# An antibody Fv against a helical surface of peroxisomal trans-2-enoyl-CoA reductase

The surface that the binder covers on this Streptomyces peroxisomal trans-2-enoyl-CoA reductase is formed mainly by two helical stretches and their neighbouring loops, and it mixes hydrophobic side chains with charged ones. The binder is an antibody Fv with a heavy chain (HC) and a light chain (LC), each numbered sequentially rather than by an antibody scheme. All structures and outcomes here are computed, not measured, and real binding may differ.

Target sequence: MARFARREAVRLGPVGARVCSLAPGIIDTPQGRQEAAEPTSMQRLIDVTPLGRTGRSEEVAAVVAFMLSDEASFLNGIDILVDGGVLAAVRDR

Starting design: VH: QVQLVQSGAEVKKPGASVKVSCKGSGYQFKYPFMHWVRQAPGQRLEWIGEIFPNDGETKYNQKFKGRVTLTVDISASTAYMELSSLRSEDTAVYYCAREFVYLPGKPEYIWGQGTLVTVSS VL: DVVMTQSPLSLPVTPGEPASISCRSSQSLLDSNRGNPLNWYLQKPGQSPQLLIYGVSNRSSGVPDRFSGSGSGTDFTLKISRVEAEDVGVYYCMQGSRDTNTFGQGTKVEIK

Predicted complex (target, then binder):
């Protein structure tokens, strides 16, 4: 996703478009609750998340809204991680 | 029901390359480290390397560095090991092994079924 | 590279008797952040390796307390206080440093 956002931002920047992507962690949604009922692997990821919980869909939506807003007008070609720190925890194991 | 399913056995000539696949299911593929290990007939287990699927960062056993490439395709939930410049000594069963996302320092794995690679003239 | 050396390589045992397996590393495994990352695995016939002991002396979940590990630095031991028929297989020590993993040669434990 990060490479795609970088490549498209370079391609589309001259026509005034911005391209960013978002990488969510474990988010508490109806779809996420269905997936969580199946594998214990998802619960293990929640357990190692530094913020100690699933994210809320509102938390992700707030970041998306900012990324689409004029306040983010110089934000381009980047992948924004919104995961409560789970990637950092599993990477540095 | 976490599973790692590897590609089928291969027969290669010396100097060729082999690419073994390992498809994971039943878990979040991008988070656990994936390891590759081989065992030649009657020999010890031999660690080849590891890859972090989220970013593709690798570490290799120095014995194989320069001949082995570990890659992943996250959208296909598949890891690959490519070994080049094959020699008869590379005849072995090759395993993928996924780490559990558990407490630090507890190296527990889920193993694939193994892929026999035979290198013969 | 760290070389791991096991002895014995073959260990015929009588059920109910103790068994002991030695593992030596060519370099000290002691790490200020990780302690001694020395682990023991059992590969039963026709199965993948399973973790018995991690961090020298910690039993993995479901491992009977007849299995114990000890040691520090370069010298490590796995003991089975009373061998059972289900304990047959090849035992491997493994060092799991930050950058590399290395297995010992294996010790084949079998019933006399």
């Amino acid at each position: 996703m990060a490479r795609f956002a970088r490549r498209e931002a370079v391609r589309l920047g001259p026509v005034g478009a911005r391209v960013c992507s978002l990488a969510p962690g474990i988010i508490d949604t109806p779809q996420g609750r269905q997936e969580a009922a199946e594998p214990t692997s998802m619960q293990r990821l929640i357990d190692v998340t530094p913020l100690g919980r699933t994210g809320r869909s509102e938390e992700v939506a707030a970041v998306v809204a900012f990324m689409l807003s004029d306040e983010a007008s110089f934000l381009n070609g980047i992948d924004i991680l919104v995961d409560g720190g789970v990637l950092a925890a599993v990477r540095d194991r | 029901q976490v599973q790692l399913v590897q590609s089928g056995a291969e027969v290669k000539k010396p100097g060729a390359s082999v690419k073994v696949s390992c498809k994971g299911s039943g878990y979040q593929f991008k988070y656990p480290f994936m390891h590759w290990v081989r065992q030649a007939p009657g020999q010890r287990l031999e660690w080849i390397g590891e890859i972090f699927p989220n970013d593709g960062e690798t570490k290799y056993n120095q014995k194989f560095k320069g001949r082995v490439t570990l890659t992943v395709d996250i959208s296909a939930s598949t890891a690959y090991m490519e070994l080049s410049s094959l020699r008869s000594e590379d005849t072995a069963v090759y395993y993928c092994a996924r780490e559990f996302v558990y407490l630090p320092g507890k190296p527990e794995y889920i193993w694939g079924q193994g892929t026999l690679v035979t290198v013969s003239s | 590279d760290v070389v791991m050396t096991q002895s014995p390589l073959s260990l015929p045992v009588t059920p109910g008797e103790p068994a002991s397996i030695s593992c030596r590393s060519s370099q000290s495994l002691l790490d200020s952040n990780r302690g001694n990352p020395l682990n023991w695995y059992l590969q039963k016939p026709g199965q993948s390796p399973q973790l018995l002991i991690y961090g020298v002396s910690n039993r993995s979940s479901g491992v009977p307390d007849r299995f114990s590990g000890s040691g520090s630095g370069t010298d490590f031991t796995l003991k089975i206080s009373r061998v059972e028929a289900e304990d047959v297989g090849v035992y491997y020590c493994m060092q799991g440093s930050r950058d590399t993993n290395t297995f010992g040669q294996g010790t084949k434990v079998e019933i006399k």

Each step makes one or more substitutions in the running best, initially the starting design, and is compared with it.

## Aromatic positions in the heavy-chain loops

The first step, HC F33Y in CDR-H1, leaves computed binding about the same. It adds a hydroxyl to the ring, but neither version of the Fv is placed reliably on the target, so there are no contacts to compare. Phe33 stays.

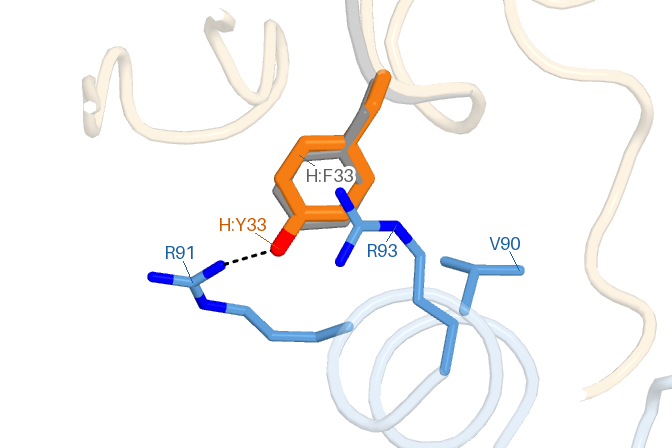
HC F33Y near target Val90, Arg91 and Arg93, with the old side chain in gray, the new one in orange and target residues in blue. These views use one predicted model apiece and draw its polar contacts as dashes; the text counts only contacts that most of the models share.

HC N54Y + Y102F, in CDR-H2 and CDR-H3, is a predicted gain and becomes the running best. A defined pose now appears, in which HC Tyr54 rests against target Leu87 and HC Phe102 against target Val48. Both substitutions offer a less polar surface to an aliphatic side chain, which plausibly helps, although their contributions cannot be separated.

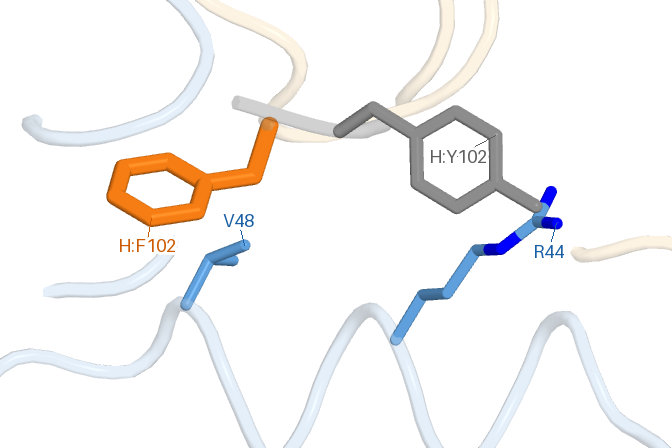
HC Y102F beside target Arg44 and Val48.

## Around the target's two helical stretches

With HC D55Y in CDR-H2, computed binding goes down. Asp55 forms a salt bridge with target Arg91, whereas the tyrosine variant has no dependable placement. A neutral ring probably cannot replace the carboxylate's attraction to the arginine, and Asp55 is retained.

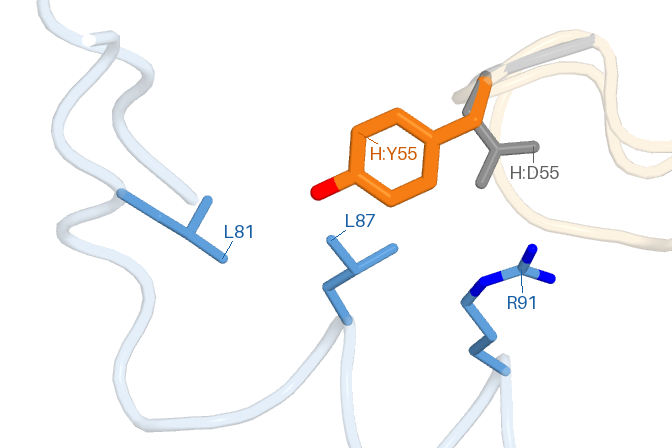
HC D55Y, laid onto the earlier design's pose, with target Leu81, Leu87 and Arg91.

HC Y31L in CDR-H1 underperforms in silico and is set aside. Tyr31 lies against target Leu45 and Val86, spanning the two helical stretches, and with leucine the pose becomes uncertain. Leucine is also hydrophobic, so the site may need the reach and flat face of the ring.

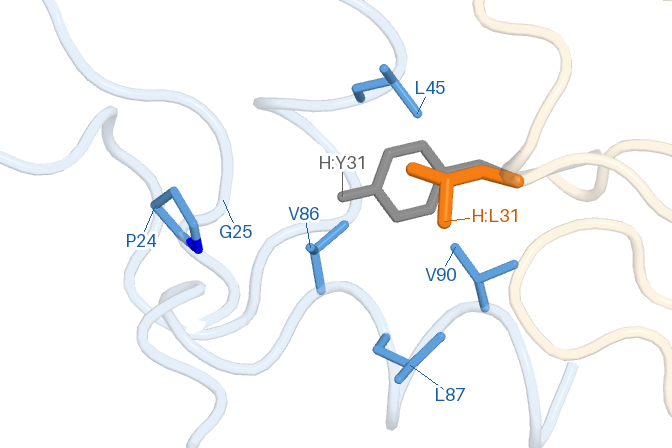
HC Y31L among target Pro24, Leu45, Val86, Leu87 and Val90.

The pair HC E57Y + V101M, in CDR-H2 and CDR-H3, is predicted to diminish binding sharply. In the running best, Glu57 makes a salt bridge with target Arg91 and Val101 touches target Leu45. The variant finds no clear pose and is dropped. Lost charge or added bulk could be responsible, and this step alone does not distinguish them.

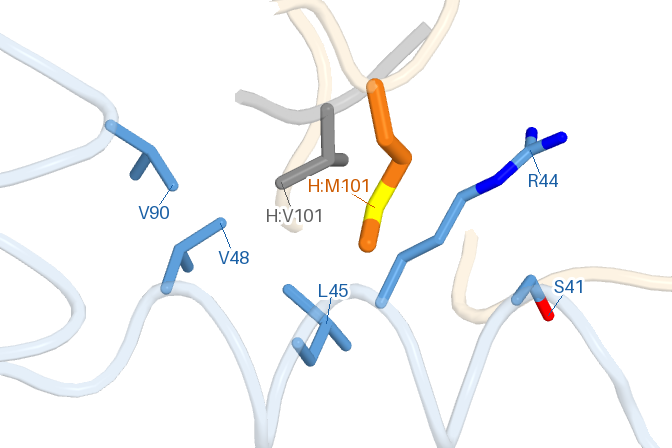
HC V101M, with the variant superimposed on the earlier design's pose, near target Arg44, Leu45 and Val48.

A large predicted loss follows from HC F33E. Phe33 sits against target Arg91 and Arg93, and the glutamate variant cannot be positioned with confidence. An acid might seem a natural partner for these residues, but arginine also offers a flat guanidinium group and an aliphatic stem, which a ring appears to suit better here.

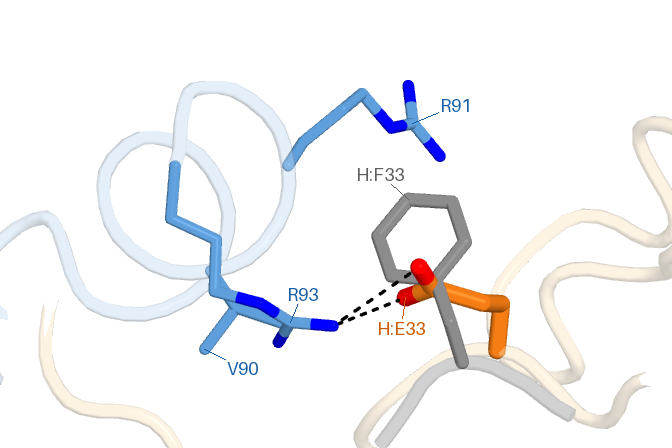
HC F33E facing target Val90, Arg91 and Arg93.

Combining HC F52H + LC R34K, in CDR-H2 and CDR-L1, is predicted to be very harmful. HC Phe52 covers target Leu87, Val90 and Arg91, while LC Arg34 hydrogen bonds to the backbone of target Arg93. The variant lacks a settled pose and is not kept. Histidine is more polar than phenylalanine and lysine has fewer hydrogen-bonding options than arginine, so either change could contribute.

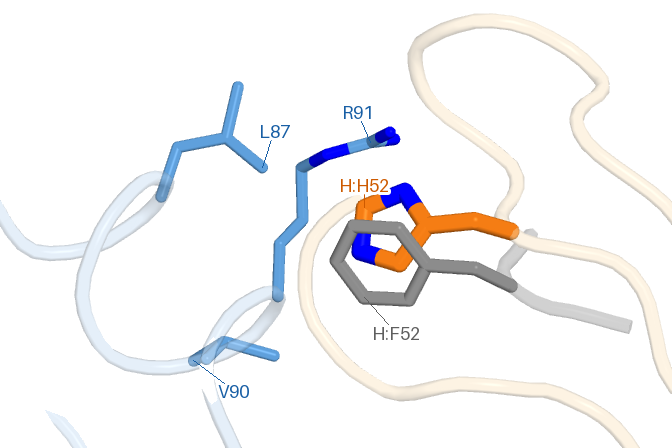
HC F52H with target Leu87, Val90 and Arg91.

On its own, HC V101M is predicted to be harmless, with no advantage that would displace the running best. Methionine keeps valine's contact with target Leu45 and also reaches target Arg44. This tolerance suggests that E57Y caused most of the loss in the earlier pair.

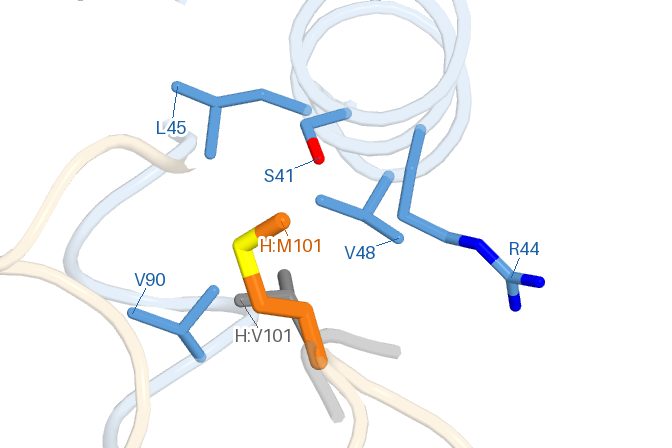
HC V101M near target Ser41, Arg44, Leu45 and Val48.

HC Y54F is predicted to diminish binding, so Tyr54 stays. Tyrosine leans on target Leu87, and without its hydroxyl the Fv is no longer placed reliably. The packing contact does not explain this, since phenylalanine keeps the ring.

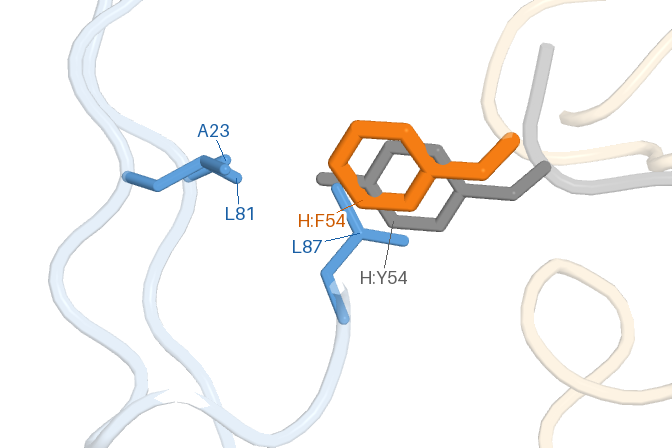
HC Y54F beside target Ala23, Leu81 and Leu87.

Computed binding goes down steeply with HC F52I. The phenylalanine ring lies across target Leu87, Val90 and Arg91, whereas the isoleucine variant has no well-defined pose. A branched aliphatic side chain probably cannot cover the same stretch of helix. Together with the histidine variant, this suggests a need for a side chain that is both flat and nonpolar.

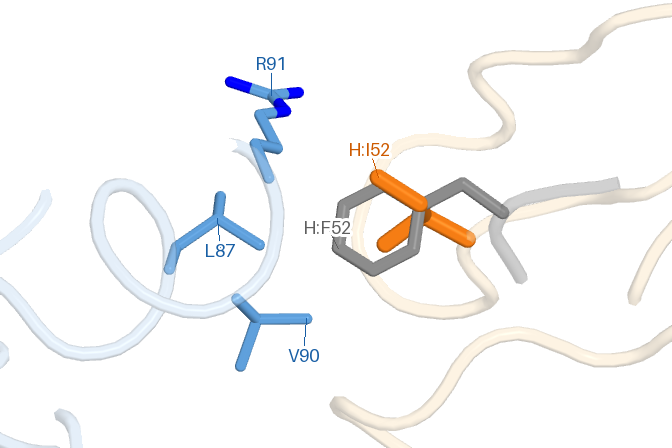
HC F52I against target Leu87, Val90 and Arg91.

## The target's arginines and their neighbours

HC E57R + F100Y, in CDR-H2 and CDR-H3, underperforms badly in silico. Beforehand, Glu57 pairs with target Arg91 and Phe100 rests on target Arg44; afterwards, the arrangement is unresolved. Placing a positive charge next to Arg91 is a likely cause, although an effect of the new hydroxyl at HC position 100 cannot be excluded.

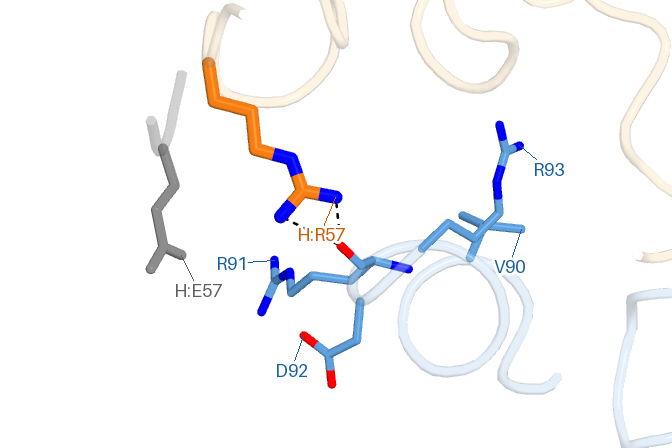
HC E57R near target Val90, Arg91, Asp92 and Arg93.

The step HC E99D + LC R34L gives a predicted loss. Both original residues engage target Arg93: HC Glu99, in CDR-H3, through packing and a salt bridge, and LC Arg34 through a hydrogen bond to its backbone. The variant's pose is doubtful. Aspartate shortens the acid's reach and leucine's side chain cannot hydrogen bond, so either may matter, and neither is carried forward.

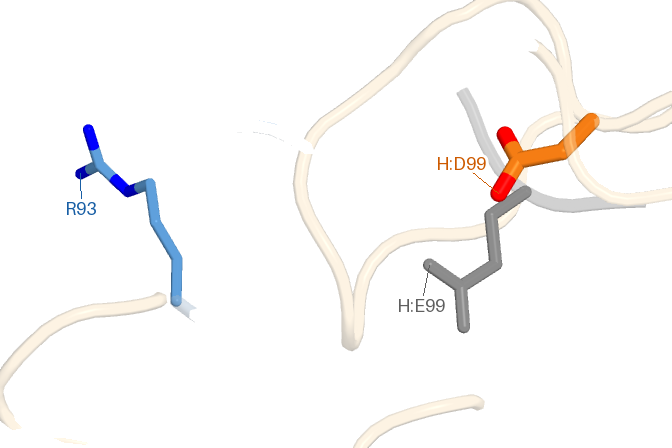
HC E99D beside target Arg93.

For HC Y31E + V101E, computed binding goes far down. Tyr31 contacts target Leu45 and Val86, and Val101 also meets Leu45. With both replaced, no trustworthy pose emerges. Burying carboxylates against this hydrophobic patch would be costly, which may explain the result without showing which substitution matters more.

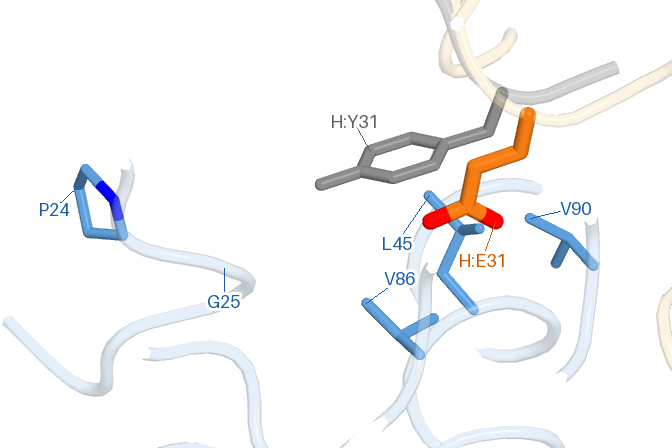
HC Y31E, overlaid on the earlier design's pose, with target Pro24, Leu45, Val86 and Val90.

HC F100Q performs about level with the running best in silico and is not adopted. Glutamine only grazes target Arg44, where phenylalanine packs against it, but HC Phe102 now makes contact with that arginine. The neighbouring ring may compensate for the one removed.

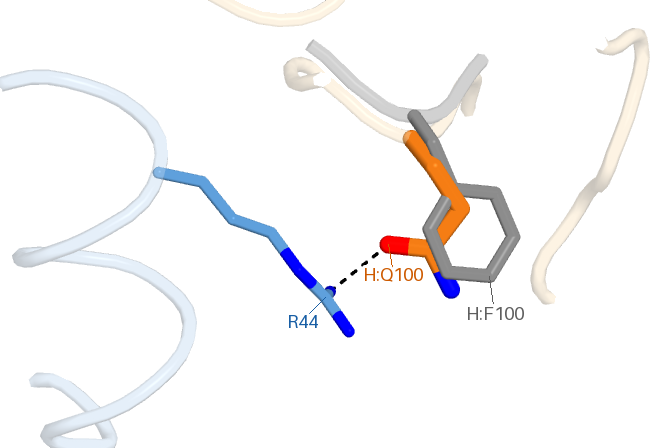
HC F100Q next to target Arg44.

Within CDR-H1, HC Y31R + F33T is predicted to be strongly harmful. It removes the rings that meet target Leu45 and Val86 (Tyr31) and target Arg91 and Arg93 (Phe33), and leaves the Fv without a credible placement. The effects are not separable, but they agree with the losses seen when either ring alone is removed. Both rings stay.

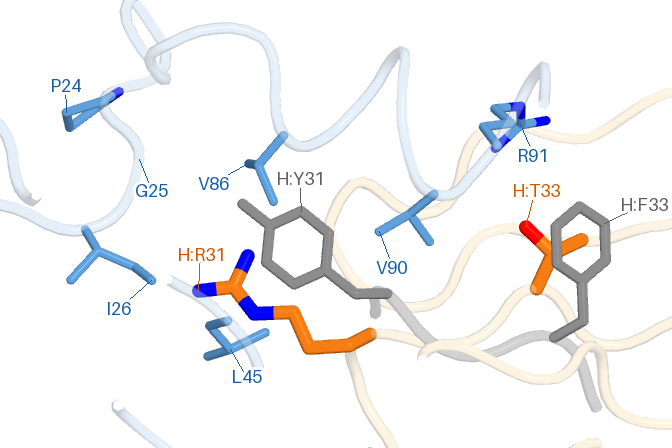
HC Y31R + F33T among target Ile26, Leu45, Val86, Val90 and Arg91.

## CDR-H1 and CDR-H2, from target Met42 to Arg91

HC Q28I in CDR-H1 is predicted to boost binding and joins the running best. Isoleucine contacts target Met42 and Leu45, just as glutamine does, so the benefit probably comes from matching those nonpolar partners with a hydrocarbon instead of an amide. Elsewhere, the hydrogen bond from LC Arg34 to the backbone of target Arg93 disappears, which suggests that it is dispensable.

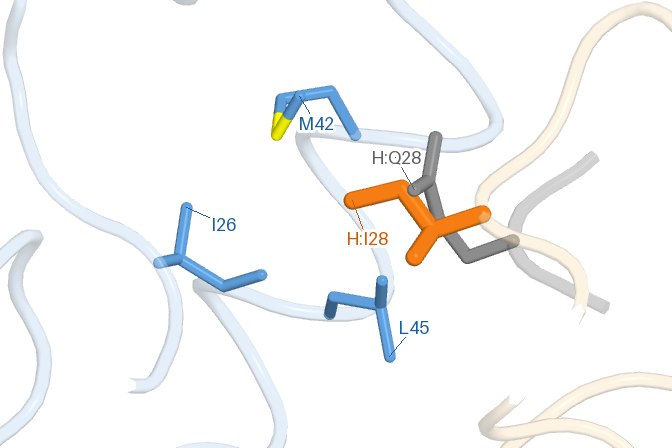
HC Q28I with target Ile26, Met42 and Leu45.

HC E57W brings a large predicted loss, and Glu57 is kept. The salt bridge to target Arg91 is gone, and tryptophan makes no lasting contact with the target in return. This single substitution supports the inference from the tyrosine and arginine variants that the position needs its negative charge.

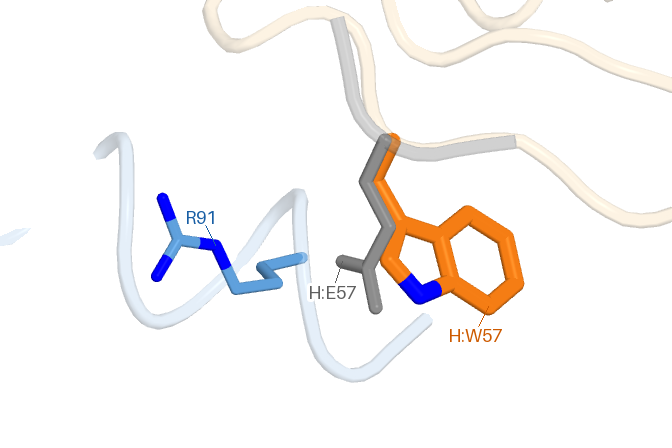
HC E57W near target Arg91.

HC P32H in CDR-H1 outperforms the running best in silico and is carried forward. Proline has no persistent target contact, and histidine only brushes target Leu45. Around it, however, HC Tyr31 extends onto target Leu87 and Val90 and HC Glu57 adds packing against target Arg91, while HC Val101 leaves target Leu45. The benefit may therefore be indirect, with the loop settling differently once proline's backbone constraint is lifted.

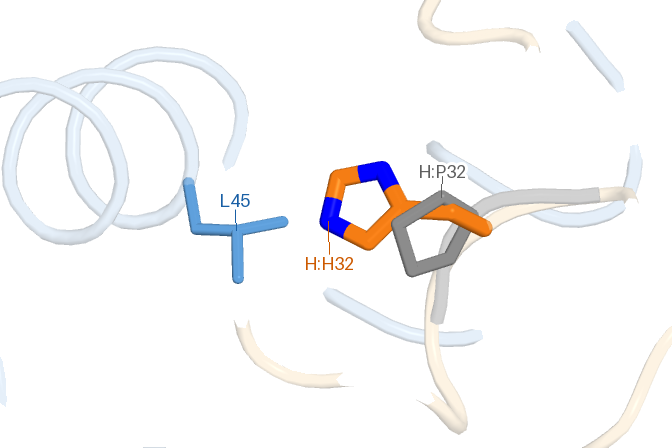
HC P32H beside target Leu45.

## The interface as a whole

The best design of the series carries HC Q28I + P32H + N54Y + Y102F and an unchanged LC. It far outperforms the starting design in silico, although its interface is predicted with only moderate confidence.

Final design: VH: QVQLVQSGAEVKKPGASVKVSCKGSGYIFKYHFMHWVRQAPGQRLEWIGEIFPYDGETKYNQKFKGRVTLTVDISASTAYMELSSLRSEDTAVYYCAREFVFLPGKPEYIWGQGTLVTVSS VL: DVVMTQSPLSLPVTPGEPASISCRSSQSLLDSNRGNPLNWYLQKPGQSPQLLIYGVSNRSSGVPDRFSGSGSGTDFTLKISRVEAEDVGVYYCMQGSRDTNTFGQGTKVEIK

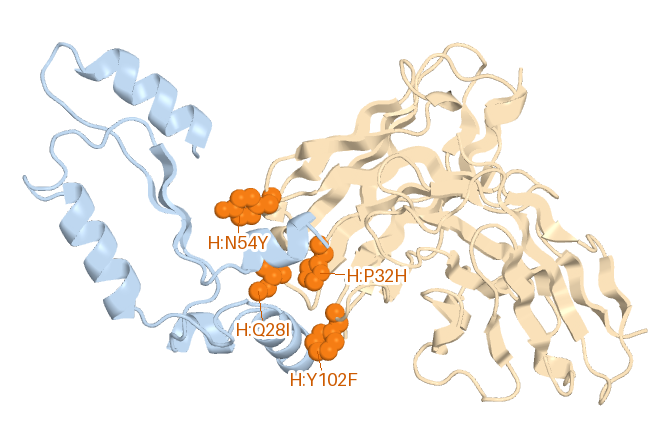
The whole final complex, with the target in pale blue, the binder in pale orange and side chains that differ from the start as orange spheres.

The predictions favor a binder that covers the target's hydrophobic helical faces with rings and nonpolar side chains, here supplied by the HC. Ile28 meets target Met42 and Leu45, Tyr31 spans target Leu45, Val86, Leu87 and Val90, and Phe52 covers target Leu87, Val90 and Arg91. Tyr54 and Phe102 are favored as a pair, with tyrosine preferred to phenylalanine at 54, and histidine is preferred to proline at 32.

They also favor surrounding the target's arginines with acids and a ring: HC Asp55 and Glu57 at Arg91, HC Glu99 at Arg93, and HC Phe33 against both. Salt bridges from HC Glu50 to target Arg93 and from HC Glu108 to target Arg44 fit this pattern but are untested. HC positions 100 and 101 tolerate glutamine and methionine respectively, and LC Arg34 ends up near the like charge of target Arg93, making it a doubtful asset. What the predictions disfavor is replacing the acids at HC 55 and 57, giving up the rings at HC 31, 33 and 52, even for aliphatic side chains at 31 and 52, and placing charge against the patch around target Leu45.